Researcher: The target is an SseB protein N-terminal domain-containing protein from Myxococcus.

Target sequence: MSGDAPKKEAAETIVDRLKRVESVLPPEGQAYHVLEAQNDAGERAGLWMTGPKGGIPVFQSREAATEALRFVPSPQALGYDAAAVRWAVHSLSSDEFRNLFLNPGLTLFVVHSMNDSGIEAQPL

Starting minibinder: MRKFEIKEESLDPENFEFEAFEDENGKKYPAIYAYVVAEDEDGEEAEFWIIVLASPDKVSLYVVGENGDHVEIAEEIIESLAERAREEYRKVYQ

The predicted pose of the binder on its target:
């Protein structure tokens, strides 16, 4: 009886994601974009917008991510640290994307639309 | 973002997985999936997965942290993990 069961389960998830990561990368010359918290000085807080079950919305264009800012609650309304005062768009490098996609505790959701009627998104 | 350094005592083979990585074409490569603990400058600990794929031509490194945190990994550690992955691979596929 070992305490390694959660580690083995996480490793299996990572292996499955590793098999897929290169196929889910954005087309060459494009990036996925996320919403990142900033402090009062406009400095990055190092925190991506993340839902309660580890879902991270990602956007296929900077314009879509920027438009989403009009509809998302503030970081503080979502319970983030007081230093996190606003969202800003951050374009993920390929390495940043790979690291997020491989994280077994997170799920990336591609947002196809966000408006007053709701959100259309699909998991990667 | 905080900078982390691997705690060398956490490089324990009991926390590693040695399953070969199979790509989309069915080719297999030596791989190691190392669960490690790292420490920032304040002594705060965090857990990371370090994934090393050791193909004949290159070594690929992936670092997976809980909050997108980064860990600096000495080249010697990367090379050691790659060689260990190759050793374990040879035990199975040679």

Modeller: Every structure and binding outcome here is a computational prediction, not an assay result.

Researcher: What does Y62→W do in the binder's fifth strand?

Modeller: It makes a poorer predicted binder. Y62 rests against target L18, R98 and L102, whereas the tryptophan variant has no reliable placement. The larger ring may not fit between these helical residues.

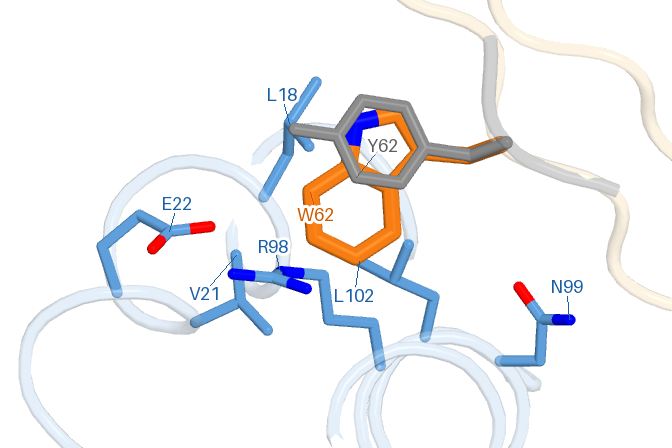
Y62→W overlaid on the earlier pose, with the old side chain gray, the new one orange and target residues, including L18, R98 and L102, blue. Here and below, any dashes link polar atoms that lie close in one sampled model; only those that persist from model to model count as bonds in the text.

Researcher: And N25→K in a loop, with Y33→M in strand three?

Modeller: The calculation is about neutral, so the starting design remains the incumbent. Position 25 makes no lasting target contact either way. Methionine trades tyrosine's contact with target V15 for A11 and I14. Meanwhile, binder E19 reaches target V15 and binder W49 loses target A11, so gains and losses may cancel.

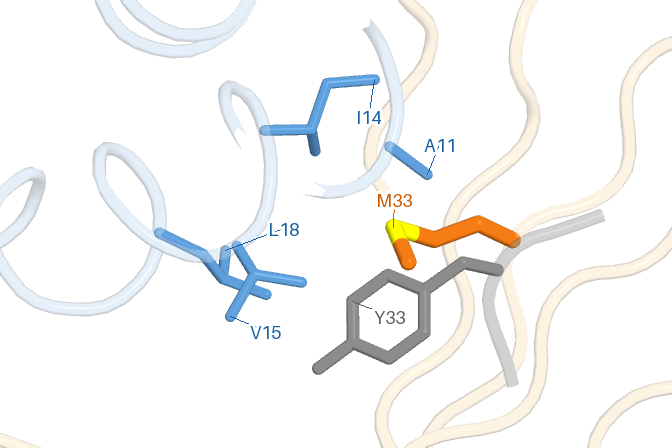
Y33→M beside target A11, I14, V15 and L18.

Researcher: What about a flexible side chain, Y62→M?

Modeller: That is disfavored. Tyrosine's packing against target L18, R98 and L102 gives way to an uncertain complex, suggesting that hydrophobicity alone is insufficient here.

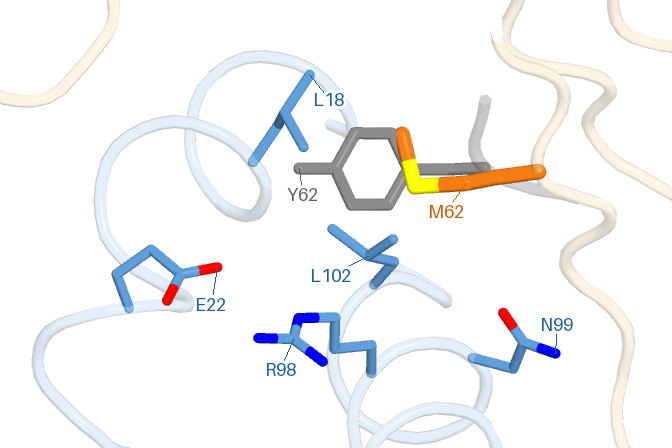
Y62→M near target L18, R98 and L102.

Researcher: Suppose Y62→I comes with W49→M in strand four?

Modeller: This variant is a poorer predicted binder. In the incumbent, W49 covers target K7, A10, A11 and I14, and Y62 the patch around target L18. Without both rings, no dependable pose emerges. Lost aromatic surface is a plausible cause, though the replacements cannot be separated.

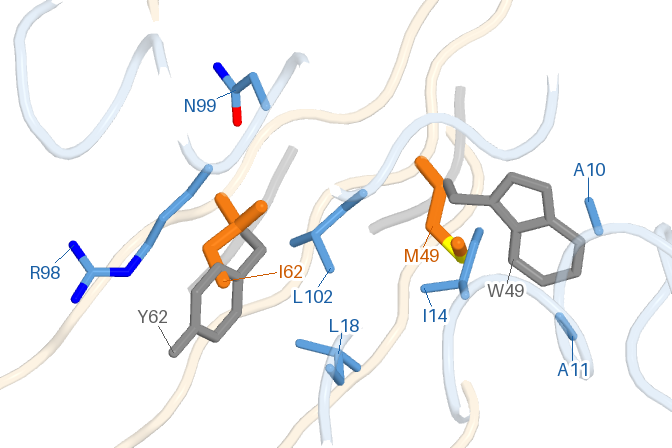
Y62→I and W49→M with target A10, A11, I14, L18 and L102.

Researcher: How do V64→T and G65→L fare, in the loop after strand five?

Modeller: They give a better predicted binder, which becomes the incumbent. Threonine, branched like valine, keeps the packing against target L102 and N103. L65 retains glycine's backbone hydrogen bond to target N103 and adds both packing and a backbone-to-backbone bond with target N99. That may outweigh binder N15, Y35 and W49 losing target K7, but neither replacement is tested alone.

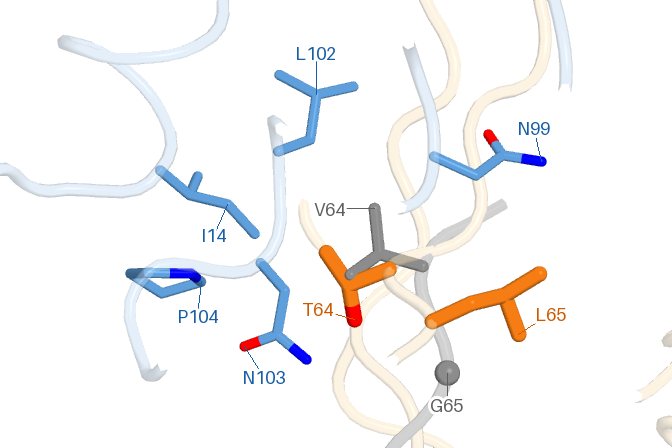
V64→T and G65→L beside target N99, L102 and N103.

Researcher: What happens with A74→P, in a binder loop?

Modeller: It is strongly disfavored. A74 has no persistent target contact, yet the proline variant cannot be placed reliably. Contacts do not explain this; proline may constrain the binder's backbone unfavorably.

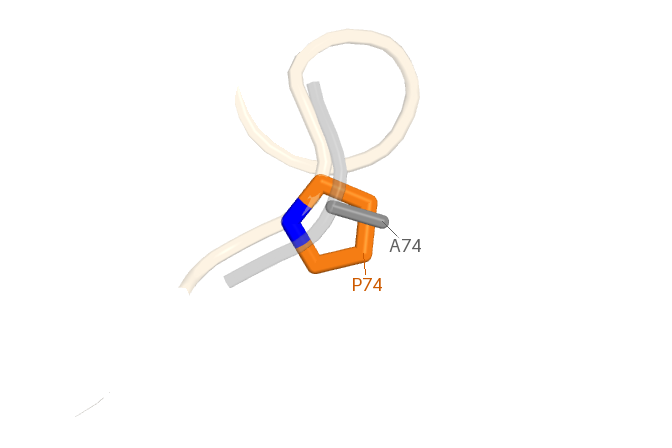
A74→P, with no target residue close enough to draw.

Researcher: And A31→V in strand three?

Modeller: The result is a far poorer predicted binder. A31 also lacks a steady target contact, and valine leaves the complex uncertain. Its branching might crowd the binder's own fold, although the contacts cannot establish that.

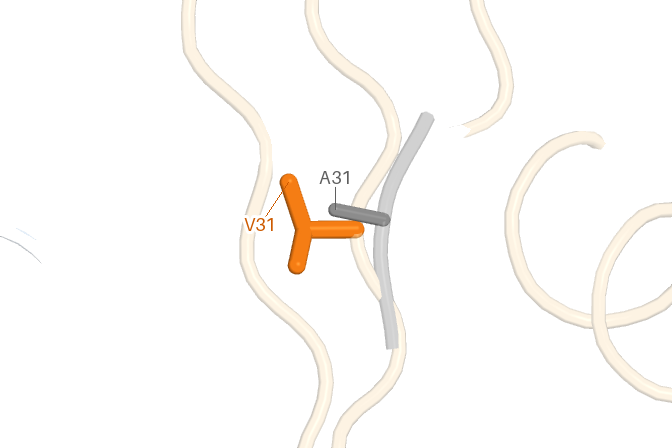
A31→V overlaid on the earlier pose, with no target residue near enough to show.

Researcher: What about E5→K in strand one, with G68→P in a loop?

Modeller: The calculation strongly disfavors the pair. E5 has no regular partner on the target, while G68 forms a backbone-to-backbone hydrogen bond with target G46. The variant has no trustworthy pose. A charge reversal and a backbone restriction arrive together, so neither can take the blame alone.

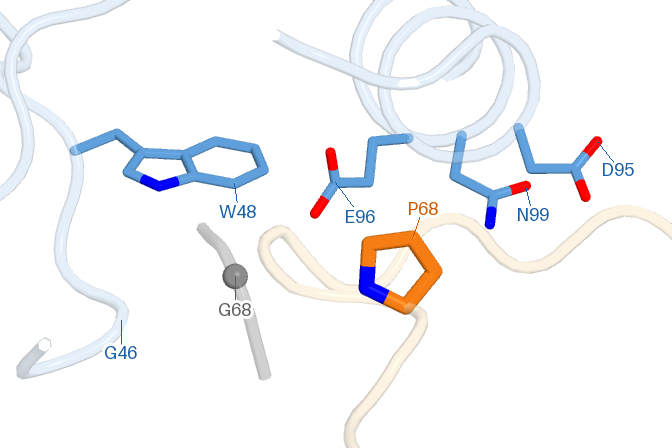
G68→P overlaid on the earlier pose, near target G46, W48 and N99.

Researcher: How does Y35→L do in strand three?

Modeller: It is favored and joins the incumbent. Neither the tyrosine at this stage nor the leucine consistently touches the target, so the contacts leave this gain unexplained.

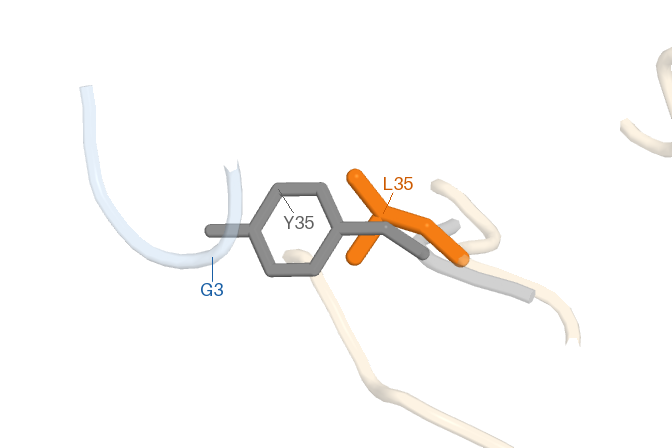
Y35→L with target G3.

Researcher: And another leucine, E66→L, in the loop after strand five?

Modeller: That yields a poorer predicted binder. E66 only grazes target I56, L100, N103 and L106. Leucine settles against target L106, and binder N67 gains target L47. The added packing does not account for the decline, and shows that more contact need not improve a prediction.

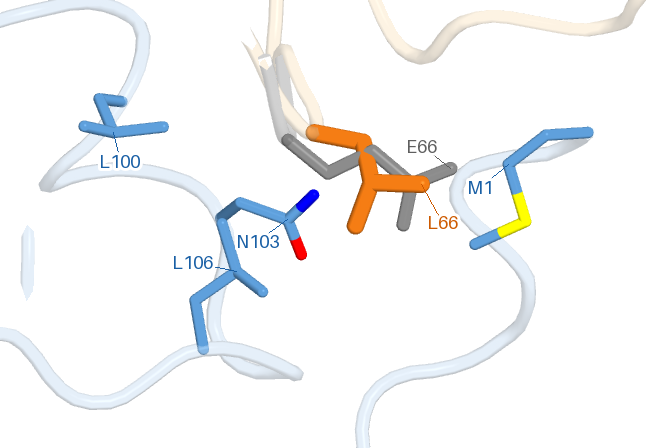
E66→L near target L100, N103 and L106.

Researcher: What follows from W49→Y with G68→M?

Modeller: They are heavily disfavored. The incumbent sets W49 against target I14 and bonds G68 to target G46; the variant finds no convincing arrangement. The smaller ring, the long loop side chain or both could be responsible.

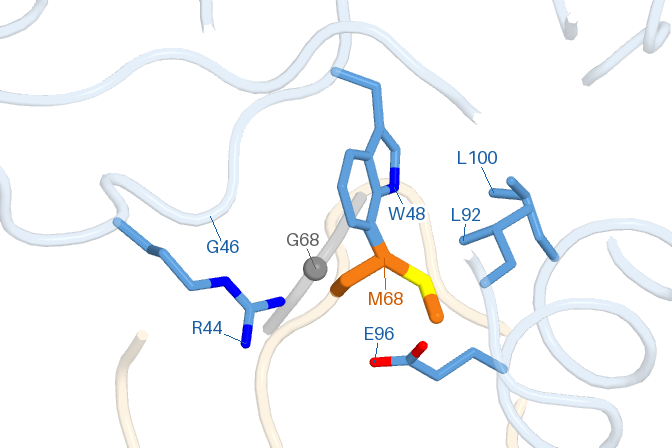
G68→M near target R44, G46 and W48.

Researcher: Suppose A31→V and Y33→M are combined with the loop replacement N67→T?

Modeller: This is a much poorer predicted binder. Beforehand, Y33 meets target V15 and N67 brushes target G46, W48 and L100; afterwards, the placement is unreliable. A31→V is strongly disfavored alone, making it a likely contributor, so we learn little about its companions.

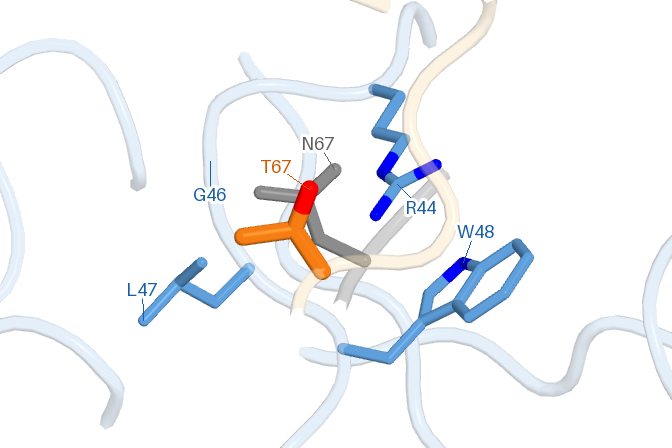
N67→T beside target R44, G46, L47 and W48.

Researcher: What about P30→A in strand three, with N67→T and G68→P?

Modeller: The calculation favors this variant, and all three enter the incumbent. Position 30 still has no steady target contact, and T67 only skims target G46 and W48. P68 exchanges glycine's hydrogen bond for packing against target G46, L47 and W48; its compact, nonpolar ring plausibly suits that loop.

Elsewhere, binder E19, Y33 and W49 gain target V15, I14 and P104, respectively. Binder Y62 loses target L18, and binder M1 and L65 lose backbone bonds to target A45 and N99. No single replacement earns the credit, but proline at 68 is evidently acceptable in this setting, despite its result alongside E5→K.

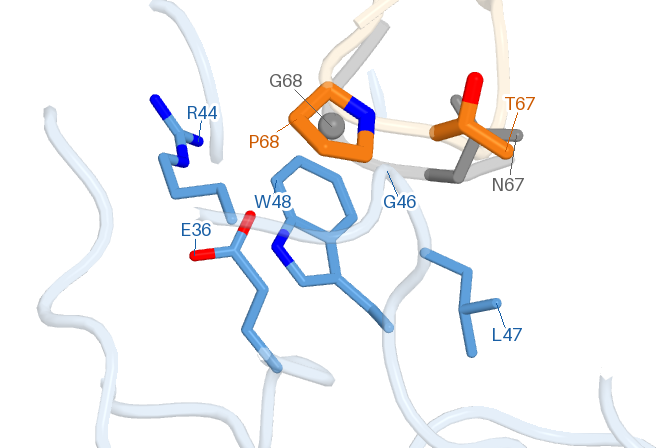
G68→P and N67→T with target R44, G46, L47 and W48.

Researcher: How does F21→M fare in strand two?

Modeller: It is a far poorer predicted binder. Both side chains touch target V15, L18 and K19, and binder I51 even gains target L102, so the contacts offer no explanation. Perhaps a rigid, flat ring covers this helical surface better than a flexible chain.

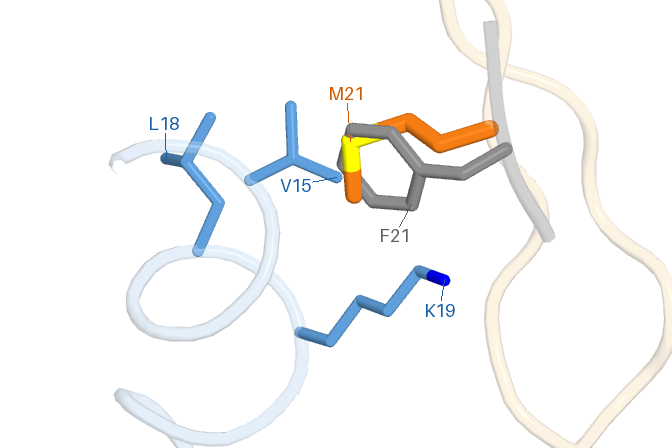
F21→M beside target V15, L18 and K19.

Researcher: And Y62→N, T64→Q and P68→V together?

Modeller: They are strongly disfavored. In the incumbent, Y62 meets target R98 and L102, T64 lies against target L102 and N103 with a backbone hydrogen bond to the latter, and P68 covers target G46 to W48. Changing all three leaves no credible pose. Losing the ring at 62 may contribute, given the earlier variants there.

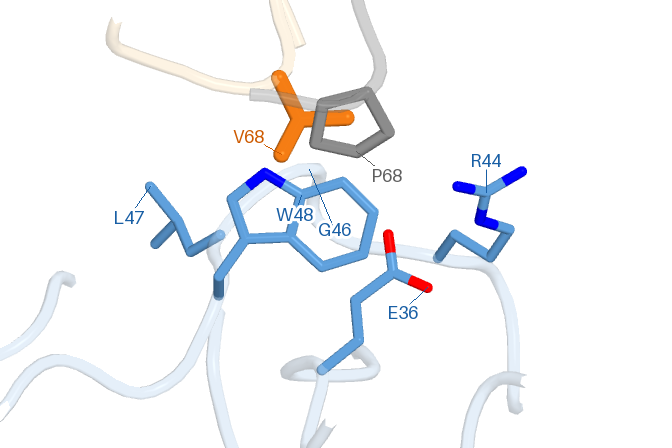
P68→V near target G46, L47 and W48.

Researcher: What if T64→Q comes instead with M1→S and P68→N?

Modeller: That too gives a much poorer predicted binder. M1, at the binder's tip, normally leans on target R44, while T64 and P68 meet the target loops around N103 and L47. The variant's position is uncertain. These more polar side chains may pack less well, but their effects are not isolated.

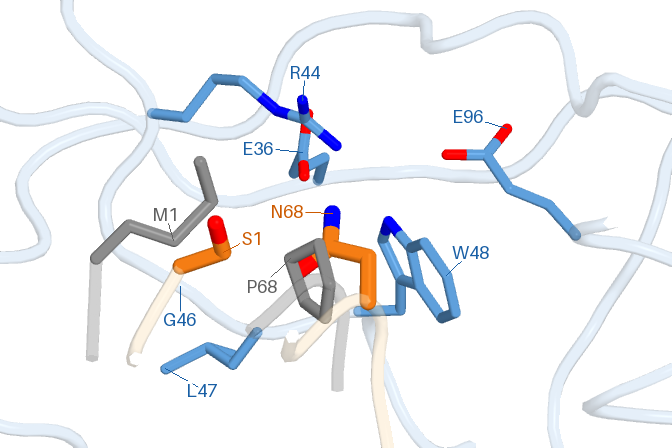
P68→N and M1→S overlaid on the earlier pose, near target R44, G46, L47 and W48.

Researcher: What does Y33→M do alone on the present incumbent?

Modeller: It makes a better predicted binder and is kept. Tyrosine touches only target I14, whereas methionine spans A11, I14 and V15, perhaps because it can bend along this nonpolar helix face. Binder N15 gains a backbone hydrogen bond to target K7, binder W49 also reaches K7, and binder E17 meets target A11. The earlier neutral result with N25→K suggests that the benefit depends on the surrounding sequence.

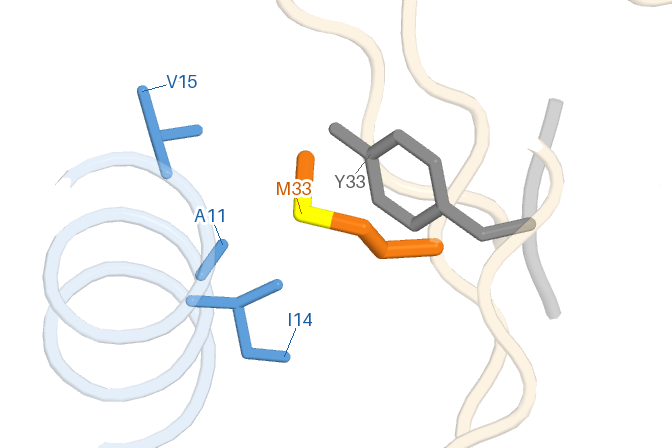
Y33→M beside target A11, I14 and V15.

Researcher: And the loop replacement T64→K?

Modeller: It is heavily disfavored. Threonine's packing against target L102 and N103, and the backbone bond to N103, give way to an unresolved pose. Along with the glutamine variants, this suggests a site suited to short, branched side chains over long, polar ones.

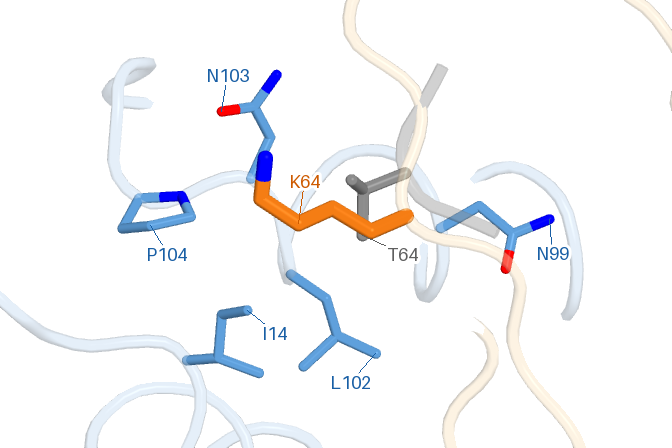
T64→K near target L102, N103 and P104.

Researcher: What about Y62→L?

Modeller: The variant is a far poorer predicted binder. Leucine keeps target R98 and L102 but misses L18, which tyrosine reaches again in this incumbent. Binder N15 loses its bond to target K7, and binder E17 and M33 lose target A11. New contacts from binder D23 and E24 around target K19 and R20 apparently do not compensate. Tyrosine may have the shape needed to bridge the two target helices.

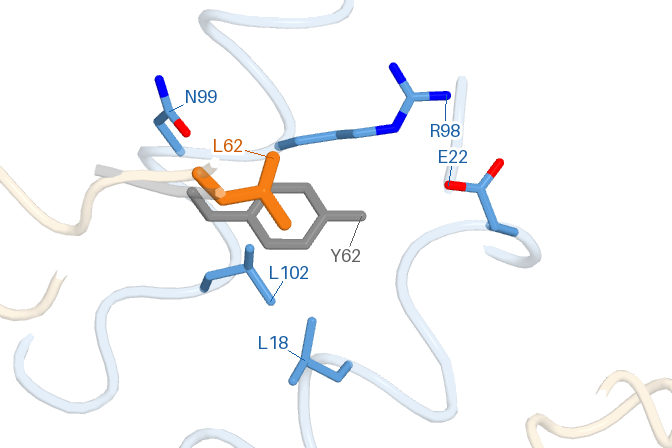
Y62→L with target L18, R98 and L102.

Researcher: Which design is best overall?

Modeller: The incumbent carrying P30→A, Y33→M, Y35→L, V64→T, G65→L, N67→T and G68→P. It is a far better predicted binder than the start, with a confidently modelled interface.

Its sequence: MRKFEIKEESLDPENFEFEAFEDENGKKYAAIMALVVAEDEDGEEAEFWIIVLASPDKVSLYVTLETPDHVEIAEEIIESLAERAREEYRKVYQ

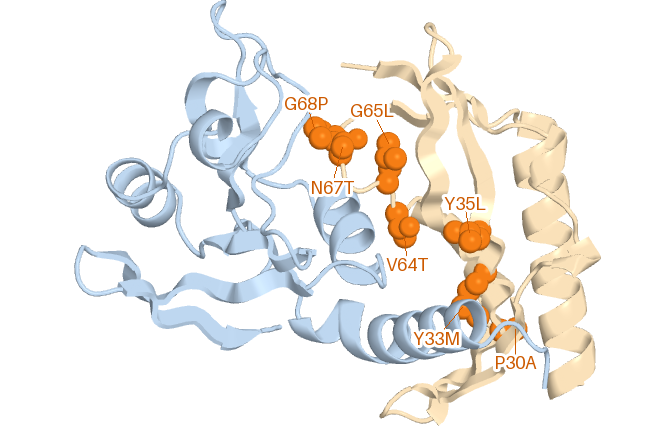
The whole final complex, with the target pale blue, the binder pale orange and side chains that differ from the start as orange spheres.

Researcher: So what does this target want from a binder?

Modeller: The predictions favor a hydrophobic sheet face against target A11, I14, V15 and L18. On the binder, that means phenylalanine at 21 and flexible methionine at 33, supported by W49, I51 and L53, with E17 forming a salt bridge to target K8. Tyrosine at 62, bridging target L18, R98 and L102, is preferred to every alternative tried.

In the following binder loop, they favor a short, branched residue at 64 against target L102 and N103, with backbone hydrogen bonds from binder 63 and 64 to target N99 and N103. Leucine at 65 and proline at 68, the latter against target G46 to W48, are supported only as parts of combinations. Leucine at binder 35 is favored without steady target contact.

The predictions argue against lysine at 64, leucine at 66 and swapping the rings at 21 or 62 for aliphatic chains. They also favor keeping alanine over valine at 31 and over proline at 74, even though neither alanine steadily touches the target.